# Substitutions in a minibinder against a Cytophagales response regulator

## The starting design

The starting design is a helical minibinder of 94 residues. Its target comes from a Cytophagales response regulator containing a CheY-like receiver domain and an HTH DNA-binding domain. All structures and binding effects here are computed rather than measured, and may be mistaken.

Target sequence: MNFILIDDEPITLFITKQLFKNVGLSDEVIAFDDPEEALEFLQRHIVSGQVPQVILLDLNMPKISGWDVLMALGPYNEQLKANCLIYLLTSSLDPADIARAKEHPQVKELIHKPLDKHKIKKIQESMGRSR

Starting binder: DSEEAEELIEFAKELLQLLKERMEEFRRFAREGDPKEAKRLLRKLEEALEEFIEFIKEEIEDEDDDEDRELDKIIEEVQELYEKFLEEFKRASQ

This is the structural model for those sequences.
């Protein structure tokens, strides 16, 4: 079971890693504070058949947004859609972001930040269903 | 119990220190940087503040009164730092 977390805010990564530890998933998460580094990791592993089970992707990142990351993953949608749940994270449920997320079938859900133990467990339940 | 409560307090103190460092970085951007980037960083700080408060409140359940008081003081300090930070930002953007 493998979670990929992408968020450039060090405070958010620090908190979210602790949330994963608190639910017994600390060994299941790989976190990136640099979206370019995250994309390089994902592209290399997807090509080799190593598809993560969940991607948690923050939208609000300065130079490369979560939307840019999502679009860069587009060429890999066939490898991702059956085995990978992509969740977009936002601090504001802006109607434009909601509508845009619906245009991307690879996106499982747009989640309102902050993450909490309840939200992580619901995601974990969704992973079990895809098996 | 008391060991888990101490770990939570230490975690909260580390978060407070990270927040202070992020606010100082923002002050530098506000003086020297791009206004659009400063506005984006402000929104990320607001997100981080909400995450910090939510995390600490979720971890506070049936704790000792002393431990709850220390965590409450940390939450109050975070809120005061943020309010002061917003006042500085408003004055700098006039």
């Amino acid at each position: 079971m493998n979670f990929i977390l992408i968020d450039d805010e060090p405070i958010t990564l620090f908190i979210t890693k602790q949330l994963f530890k608190n639910v017994g998933l600390s060994d299941e998460v790989i976190a990136f504070d640099d979206p370019e580094e995250a994309l390089e990791f994902l592209q290399r592993h997807i090509v080799s058949g190593q598809v993560p089970q969940v991607i948690l992707l923050d939208l609000n990142m300065p130079k490369i947004s979560g939307w840019d990351v999502l679009m860069a993953l587009g060429p890999y949608n066939e490898q991702l859609k059956a085995n990978c749940l992509i969740y977009l994270l936002t601090s504001s449920l802006d109607p434009a972001d909601i509508a845009r997320a619906k245009e991307h079938p690879q996106v499982k859900e747009l989640i309102h930040k902050p993450l909490d133990k309840h939200k992580i467990k619901k995601i974990q339940e969704s992973m079990g269903r895809s098996r | 119990d008391s060991e888990e409560a101490e770990e939570l307090i230490e975690f909260a103190k580390e978060l407070l220190q990270l927040l202070k460092e992020r606010m100082e970085e923002f002050r530098r951007f506000a003086r020297e940087g791009d206004p659009k980037e400063a506005k984006r960083l402000l929104r990320k700080l607001e997100e981080a503040l909400e995450e910090f408060i939510e995390f600490i409140k979720e971890e506070i359940e049936d704790e000792d009164d002393d431990e709850d008081r220390e965590l409450d003081k940390i939450i109050e300090e975070v809120q005061e730092l943020y309010e002061k930070f917003l006042e500085e930002f408003k004055r700098a953007s006039q």

The binder's helix 1 lays F11, L15, L18 and L19 against a hydrophobic patch formed by target I11, F14 and I15. Helix 2 runs from target P62, past the acidic cluster of D7, D8 and D58, to K113 and K117. Each variant is made from the working design, the best so far, and compared with it.

## F11→S + E14→D + E47→R + A48→Q

Binder F11 packs against target F14, I15 and Q18, and binder E14 against F14. Binder E47 engages target S91 and K113, while A48 rests on target E9 and I11. Where these substitutions are made, predicted affinity falls steeply.

No reliable bound structure emerges. Lost aromatic surface, a positive charge near target K113 and crowding at position 48 could each contribute.

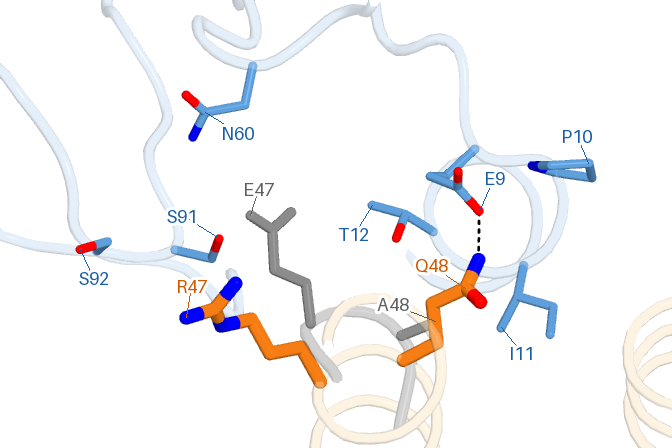
Binder A48→Q and E47→R near target E9, I11, N60 and S91, with old side chains gray, new ones orange and target residues blue. In every panel, a dashed line is a polar contact in that particular model; the text goes by what most predictions agree on, which may be fewer bonds.

## E14→P + L18→F + R22→Q + R40→T

Binder E14 and L18 both touch target F14, and L18 also reaches I11. Binder R22 forms a salt bridge with target E9, and R40 lies against target P62. The computed effect on binding is strongly unfavorable.

The binder's placement becomes uncertain. Proline lacks the backbone NH that a helix needs and may distort helix 1, though the other substitutions could share the blame.

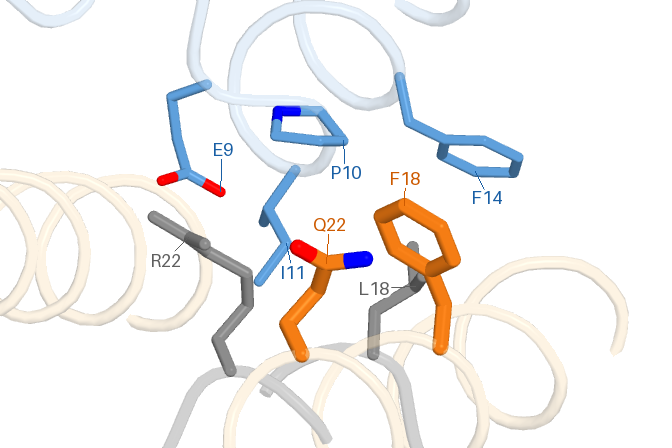
Binder L18→F and R22→Q near target E9, P10, I11 and F14.

## F11→W

Binder F11 covers target F14, I15 and Q18. Per the model, binding moves neither up nor down with tryptophan here.

W11 meets the same residues, suggesting that the larger ring fits but finds nothing extra to cover. The working design keeps F11.

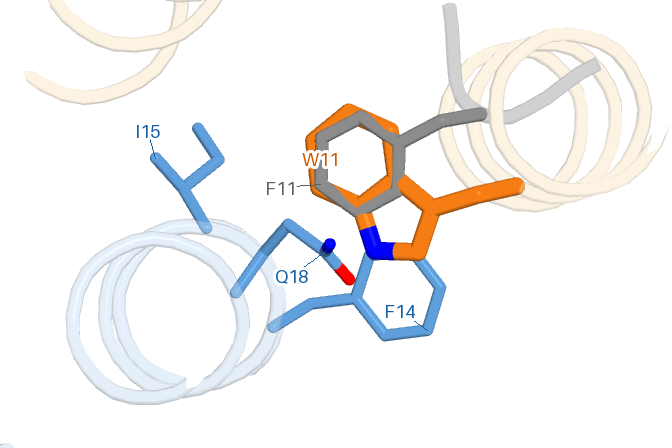
Binder F11→W beside target F14, I15 and Q18.

## K44→R

Binder K44 forms salt bridges with target D7, D8 and D58, packs against E9 and N60, and hydrogen-bonds to the N60 backbone. Arginine is likely neutral for binding.

R44 preserves the salt bridges and hydrogen bond, though not the packing. Either positive side chain appears to satisfy the acidic cluster, and K44 stays.

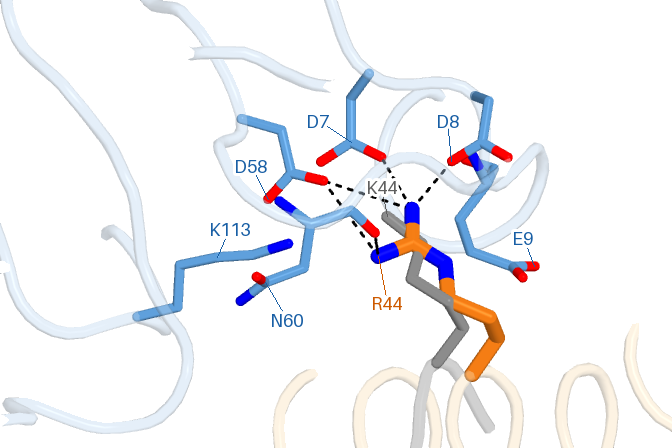
Binder K44→R among target D7, D8, D58, N60 and K113.

## R22→Q

Binder R22 lies along target E9, P10 and I11, pairing its charge with E9. Following this substitution alone, predicted binding is reduced.

The complex has no dependable arrangement. Glutamine is shorter and uncharged, so loss of the salt bridge is a plausible cause.

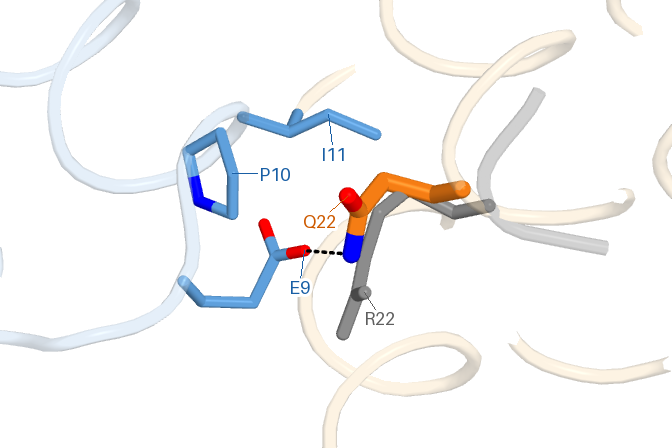
Binder R22→Q near target E9, P10 and I11.

## F52→E

Binder F52, on helix 2, only grazes target I15. The glutamate variant is predicted to be sharply affinity-reducing.

No convincing complex forms, and so slight a contact hardly explains that. F52 may instead support the binder's own hydrophobic core, where a charge would be costly.

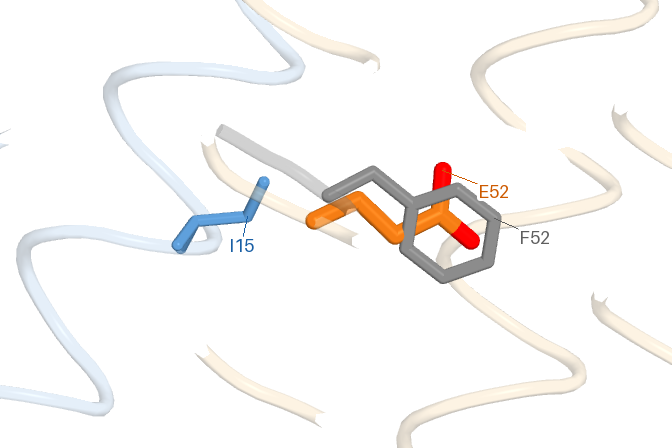
Binder F52→E near target I15.

## F55→R

Binder F55 sits against target I15, Q18 and L19. Where arginine replaces it, modelled affinity drops a long way.

The binder finds no settled position. This largely hydrophobic surface probably suits a ring better than a flexible, charged side chain.

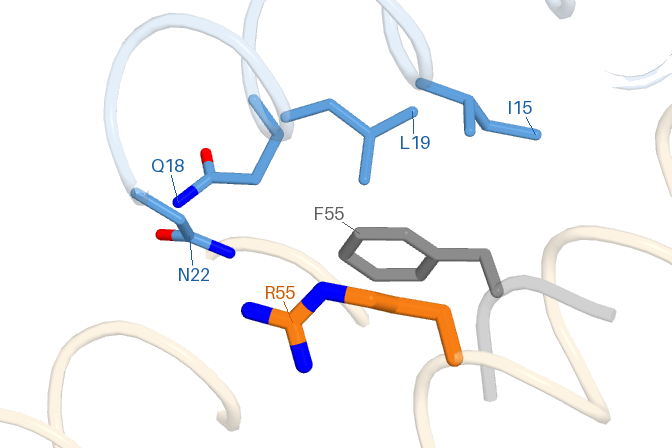
Binder F55→R near target I15, Q18, L19 and N22.

## R40→Y + F55→Y

Binder R40 touches target P62, while F55, farther along helix 2, covers target I15, Q18 and L19. The pair's predicted effect on binding is favorable, and this variant becomes the working design.

Y40 packs along target N60, M61 and P62, hydrogen-bonding to N60 and the backbone of N60 and M61. Y55 still covers target I15 and L19 and adds a hydrogen bond to N22. Each tyrosine combines packing with a polar contact, so either could account for the gain.

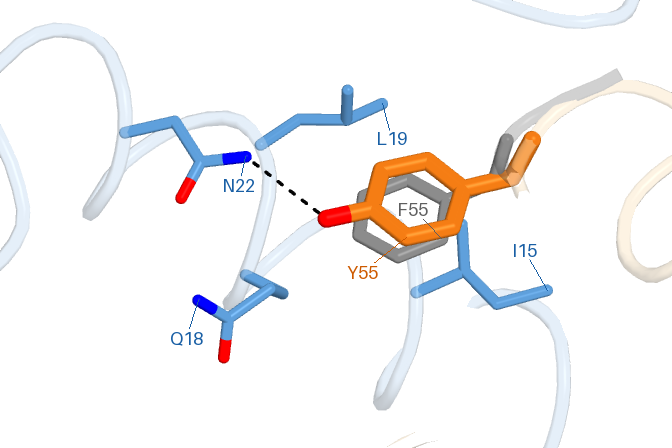
Binder F55→Y beside target I15, Q18, L19 and N22.

## R91→E

Binder R91, on helix 3, has no lasting contact with the target. Modelled binding holds level after the charge reversal.

E91 makes no steady contact either, so its charge probably matters little to the interface. R91 is retained.

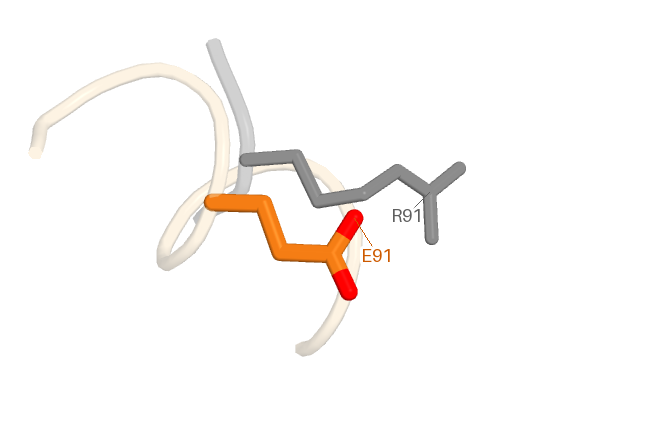
Binder R91→E, with no target residue close enough to draw.

## L15→V

Binder L15 packs against target F14 and I15. Valine is likely beneficial for binding, and it joins the working design.

V15 touches only target F14. Elsewhere, binder E51 reaches target I15, Y55 shifts its packing from I15 toward N22, and binder R22 and A48 lose contact with target P10 and E9, respectively. The smaller side chain may let the helices settle differently, but the contacts give no clear explanation.

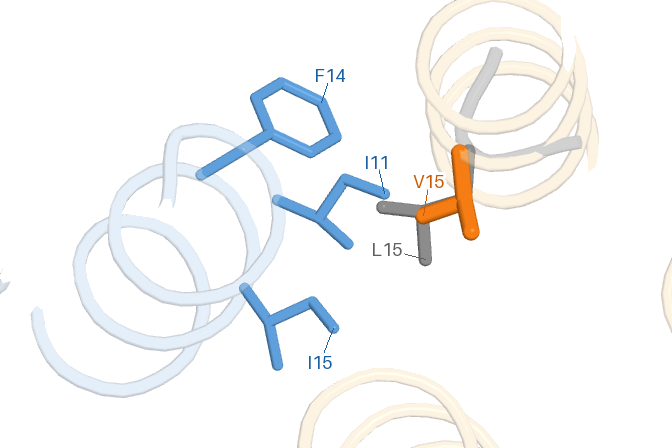
Binder L15→V beside target I11, F14 and I15.

## R43→K

Binder R43 brushes target N60 and S91. Following the change to lysine, predicted binding is unaltered.

K43 is just as loosely engaged, as might be expected of a similar side chain at the interface's edge. R43 remains.

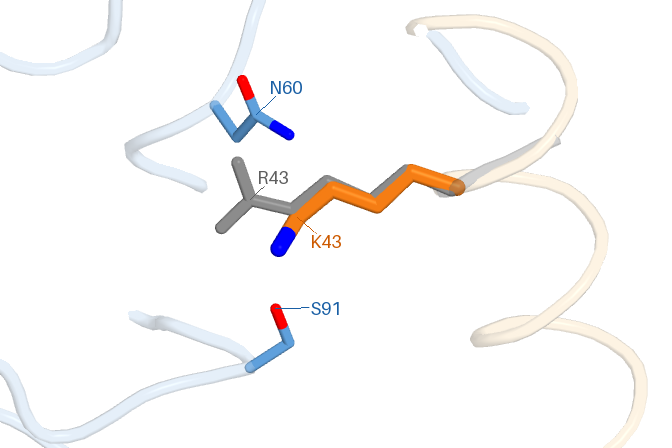
Binder R43→K near target N60 and S91.

## F11→M + Y55→T + E58→Y + E59→S

Binder F11 covers target F14, I15 and Q18, and Y55 contacts target Q18, L19 and N22. Binder E58 and E59 both meet target K117, and E59 also hydrogen-bonds to N22. In the model, this variant is strongly affinity-reducing.

M11 keeps target F14 and Q18, but T55 merely skims I15, and Y58 and S59 make no steady contact. Binder E47 also loses its salt bridge to target K113. Stripping this end of helix 2 of its contacts probably matters, although no substitution is isolated.

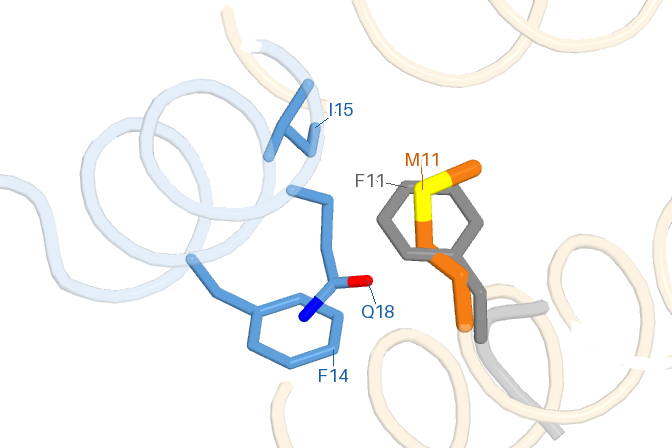
Binder F11→M beside target F14, I15 and Q18.

## F52→S + E59→D

Binder F52 lightly touches target I15, while E59 hydrogen-bonds to target N22 and pairs with K117. Where both are replaced, computed affinity plunges.

S52 grazes target I11 and I15, and D59 keeps the salt bridge but loses N22. Together with F52→E, this suggests that position 52 needs hydrophobic bulk, though the shorter acid at 59 may also contribute.

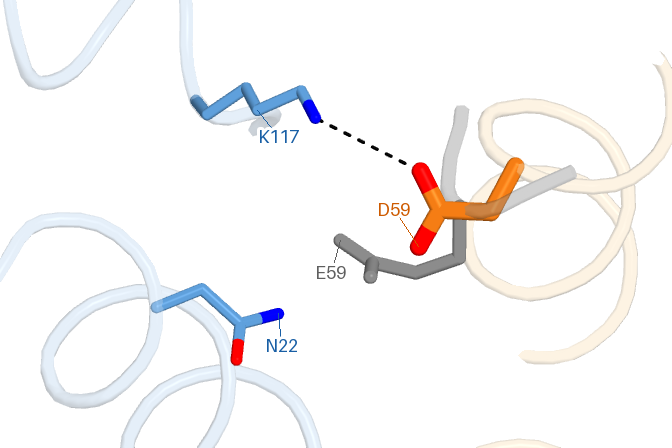
Binder E59→D near target N22 and K117.

## R43→Y + K44→L

Binder R43 makes only glancing contact with target N60 and S91, whereas K44 bridges target D7, D8 and D58. The predicted effect on binding is heavily unfavorable.

Y43 gains hydrogen bonds to target N60 and S91, but L44 retains only packing against E9. Leaving the aspartates without a positive partner probably outweighs those gains, which fits the tolerance of arginine at 44. The tyrosine's own effect is unknown.

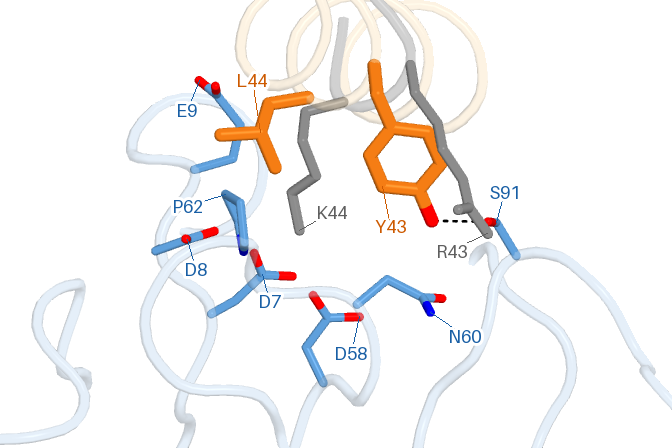
Binder K44→L and R43→Y near target D7, D8, E9, D58, N60 and S91.

## F11→Y + L18→K + E51→M + E54→Q

Binder F11 and L18 flank target F14. Binder E51 hydrogen-bonds to target T12 and pairs with K113, while E54 rests on P114, near the like charge of D116. Per the model, binding stays about where it was.

Y11 and K18 both keep target F14. M51 trades polar bonds for packing against target I15, T16, L19, P114 and L115, and Q54 hydrogen-bonds to D116. Gains and losses may cancel, and none of these substitutions is carried forward.

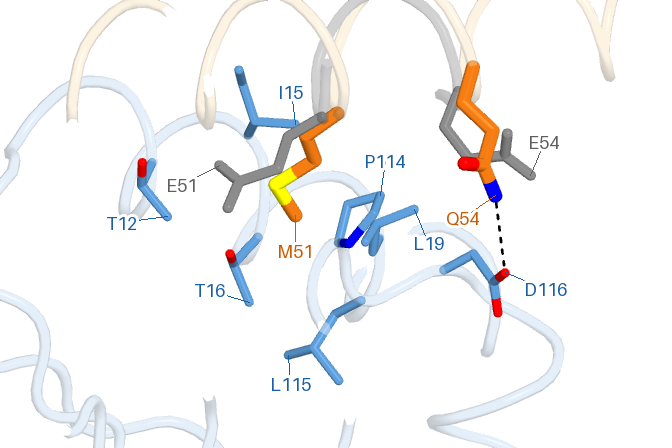
Binder E51→M and E54→Q near target T12, I15, L19, P114 and D116.

## L19→F

Binder L19 packs against target I11. Phenylalanine is expected to benefit binding, and the working design takes it up.

F19 has the same partner. Binder R22 regains target P10 and Y55 returns to I15, while binder E51 loses I15 and E54 no longer sits close to target D116. The larger ring may fill the space beside I11 more completely, though the contacts alone do not establish this.

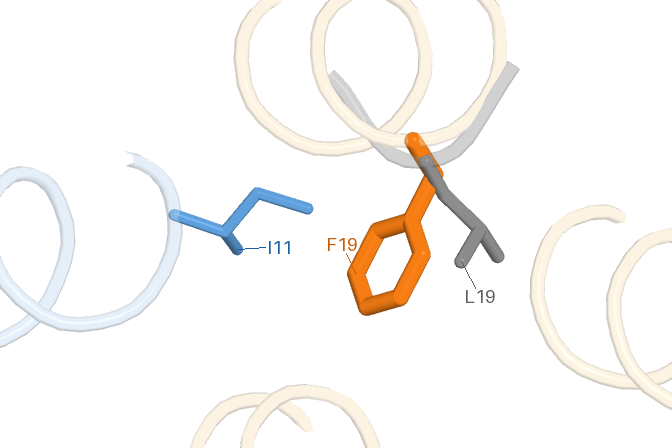
Binder L19→F beside target I11.

## E47→L

Binder E47 hydrogen-bonds to target S91 and pairs with K113, but also lies near the negative D58. Following the switch to leucine, computed binding is essentially unchanged.

L47 simply packs against target S91. Relief of repulsion may offset the lost polar bonds. E47 stays in place.

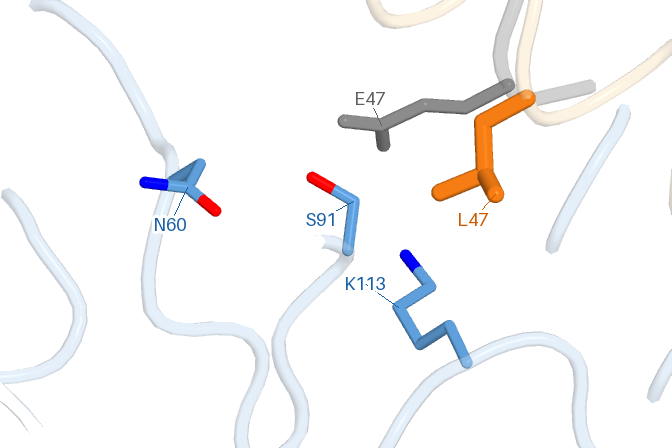
Binder E47→L near target N60, S91 and K113.

## Y40→N

In the current working design, binder Y40 contacts only target P62. The asparagine variant is predicted to be affinity-neutral.

N40 also rests on target P62, so the ring seems dispensable here. This hints that Y55 mattered more in the earlier pair, although the surrounding design has since changed. Y40 is kept.

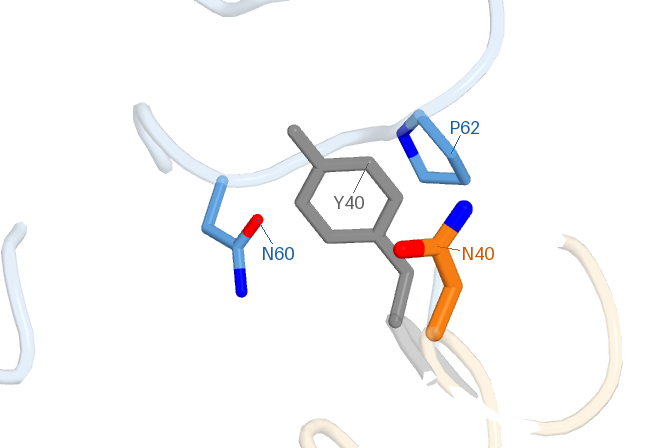
Binder Y40→N near target N60 and P62.

## F29→L + E37→D + E54→Y + E87→R

Binder F29 and E87 have no steady target contact, E37 just reaches target K63, and E54 lies against target P114. Where these substitutions are made, predicted affinity climbs, and all are carried forward.

Y54 packs against target P114 and D116 and hydrogen-bonds to D116. L29, D37 and R87 make no steady contact. Elsewhere, binder Y40 gains target D8 and binder R22 loses P10. Replacing an acid with a hydrogen-bonding ring near D116 is the most direct explanation, but indirect effects from the others remain possible.

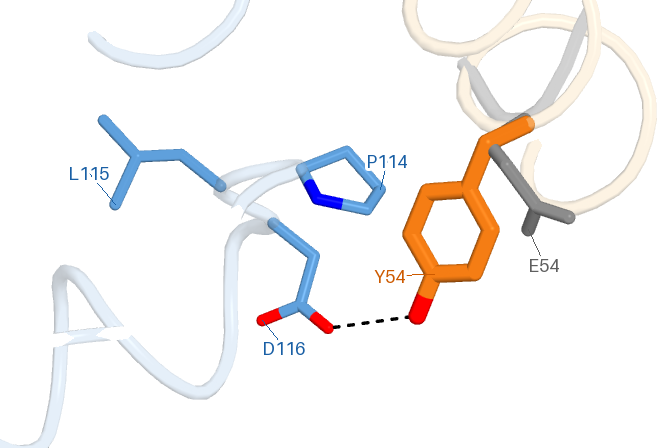
Binder E54→Y beside target P114, L115 and D116.

## The resulting design

The best design overall carries L15→V + L19→F + F29→L + E37→D + R40→Y + E54→Y + F55→Y + E87→R. It is predicted to bind far better than the start, and its interface is modelled with confidence.

Final binder: DSEEAEELIEFAKEVLQLFKERMEEFRRLAREGDPKDAKYLLRKLEEALEEFIYYIKEEIEDEDDDEDRELDKIIEEVQELYEKFLREFKRASQ

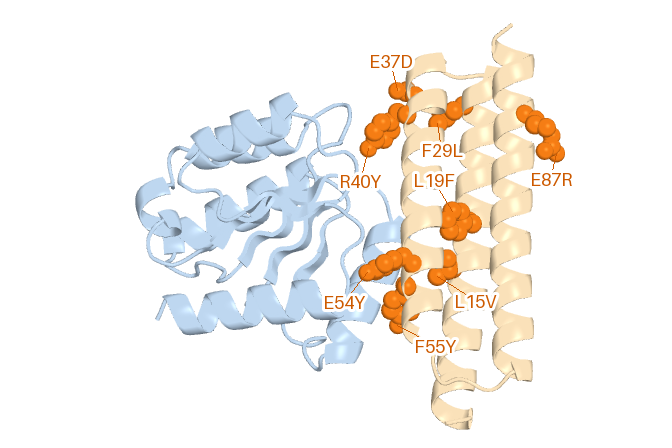
The final complex, with the target pale blue, the binder pale orange and side chains that differ from the start as orange spheres.

## What this target wants from a binder

The predictions favor hydrophobic cover over target I11, F14 and I15, supplied by an aromatic at binder position 11, valine at 15, leucine at 18 and phenylalanine at 19. Size is best judged position by position, since shrinking 15 and enlarging 19 both improve modelled binding.

They also favor positive charges facing the target's acids: lysine or arginine at binder 44 for D7, D8 and D58, and arginine at 22 for E9. Farther along helix 2, the preferred design has tyrosine at 55, covering target I15, Q18 and L19 and bonding to N22, and at 54, against target P114 and D116. Each tyrosine arrives with other substitutions, so its individual value is less certain.

Binder positions 40, 47 and 91 tolerate the replacements tried singly, and 43 accepts lysine. Binder E51 links target T12 and K113, yet a variant with methionine there holds level.

The predictions argue against removing the charge at 22 or 44, putting a charged or small residue at 55, and probably introducing proline into helix 1. They also disfavor polar replacements for binder F52, a reminder that a residue with little target contact can still be important to the design.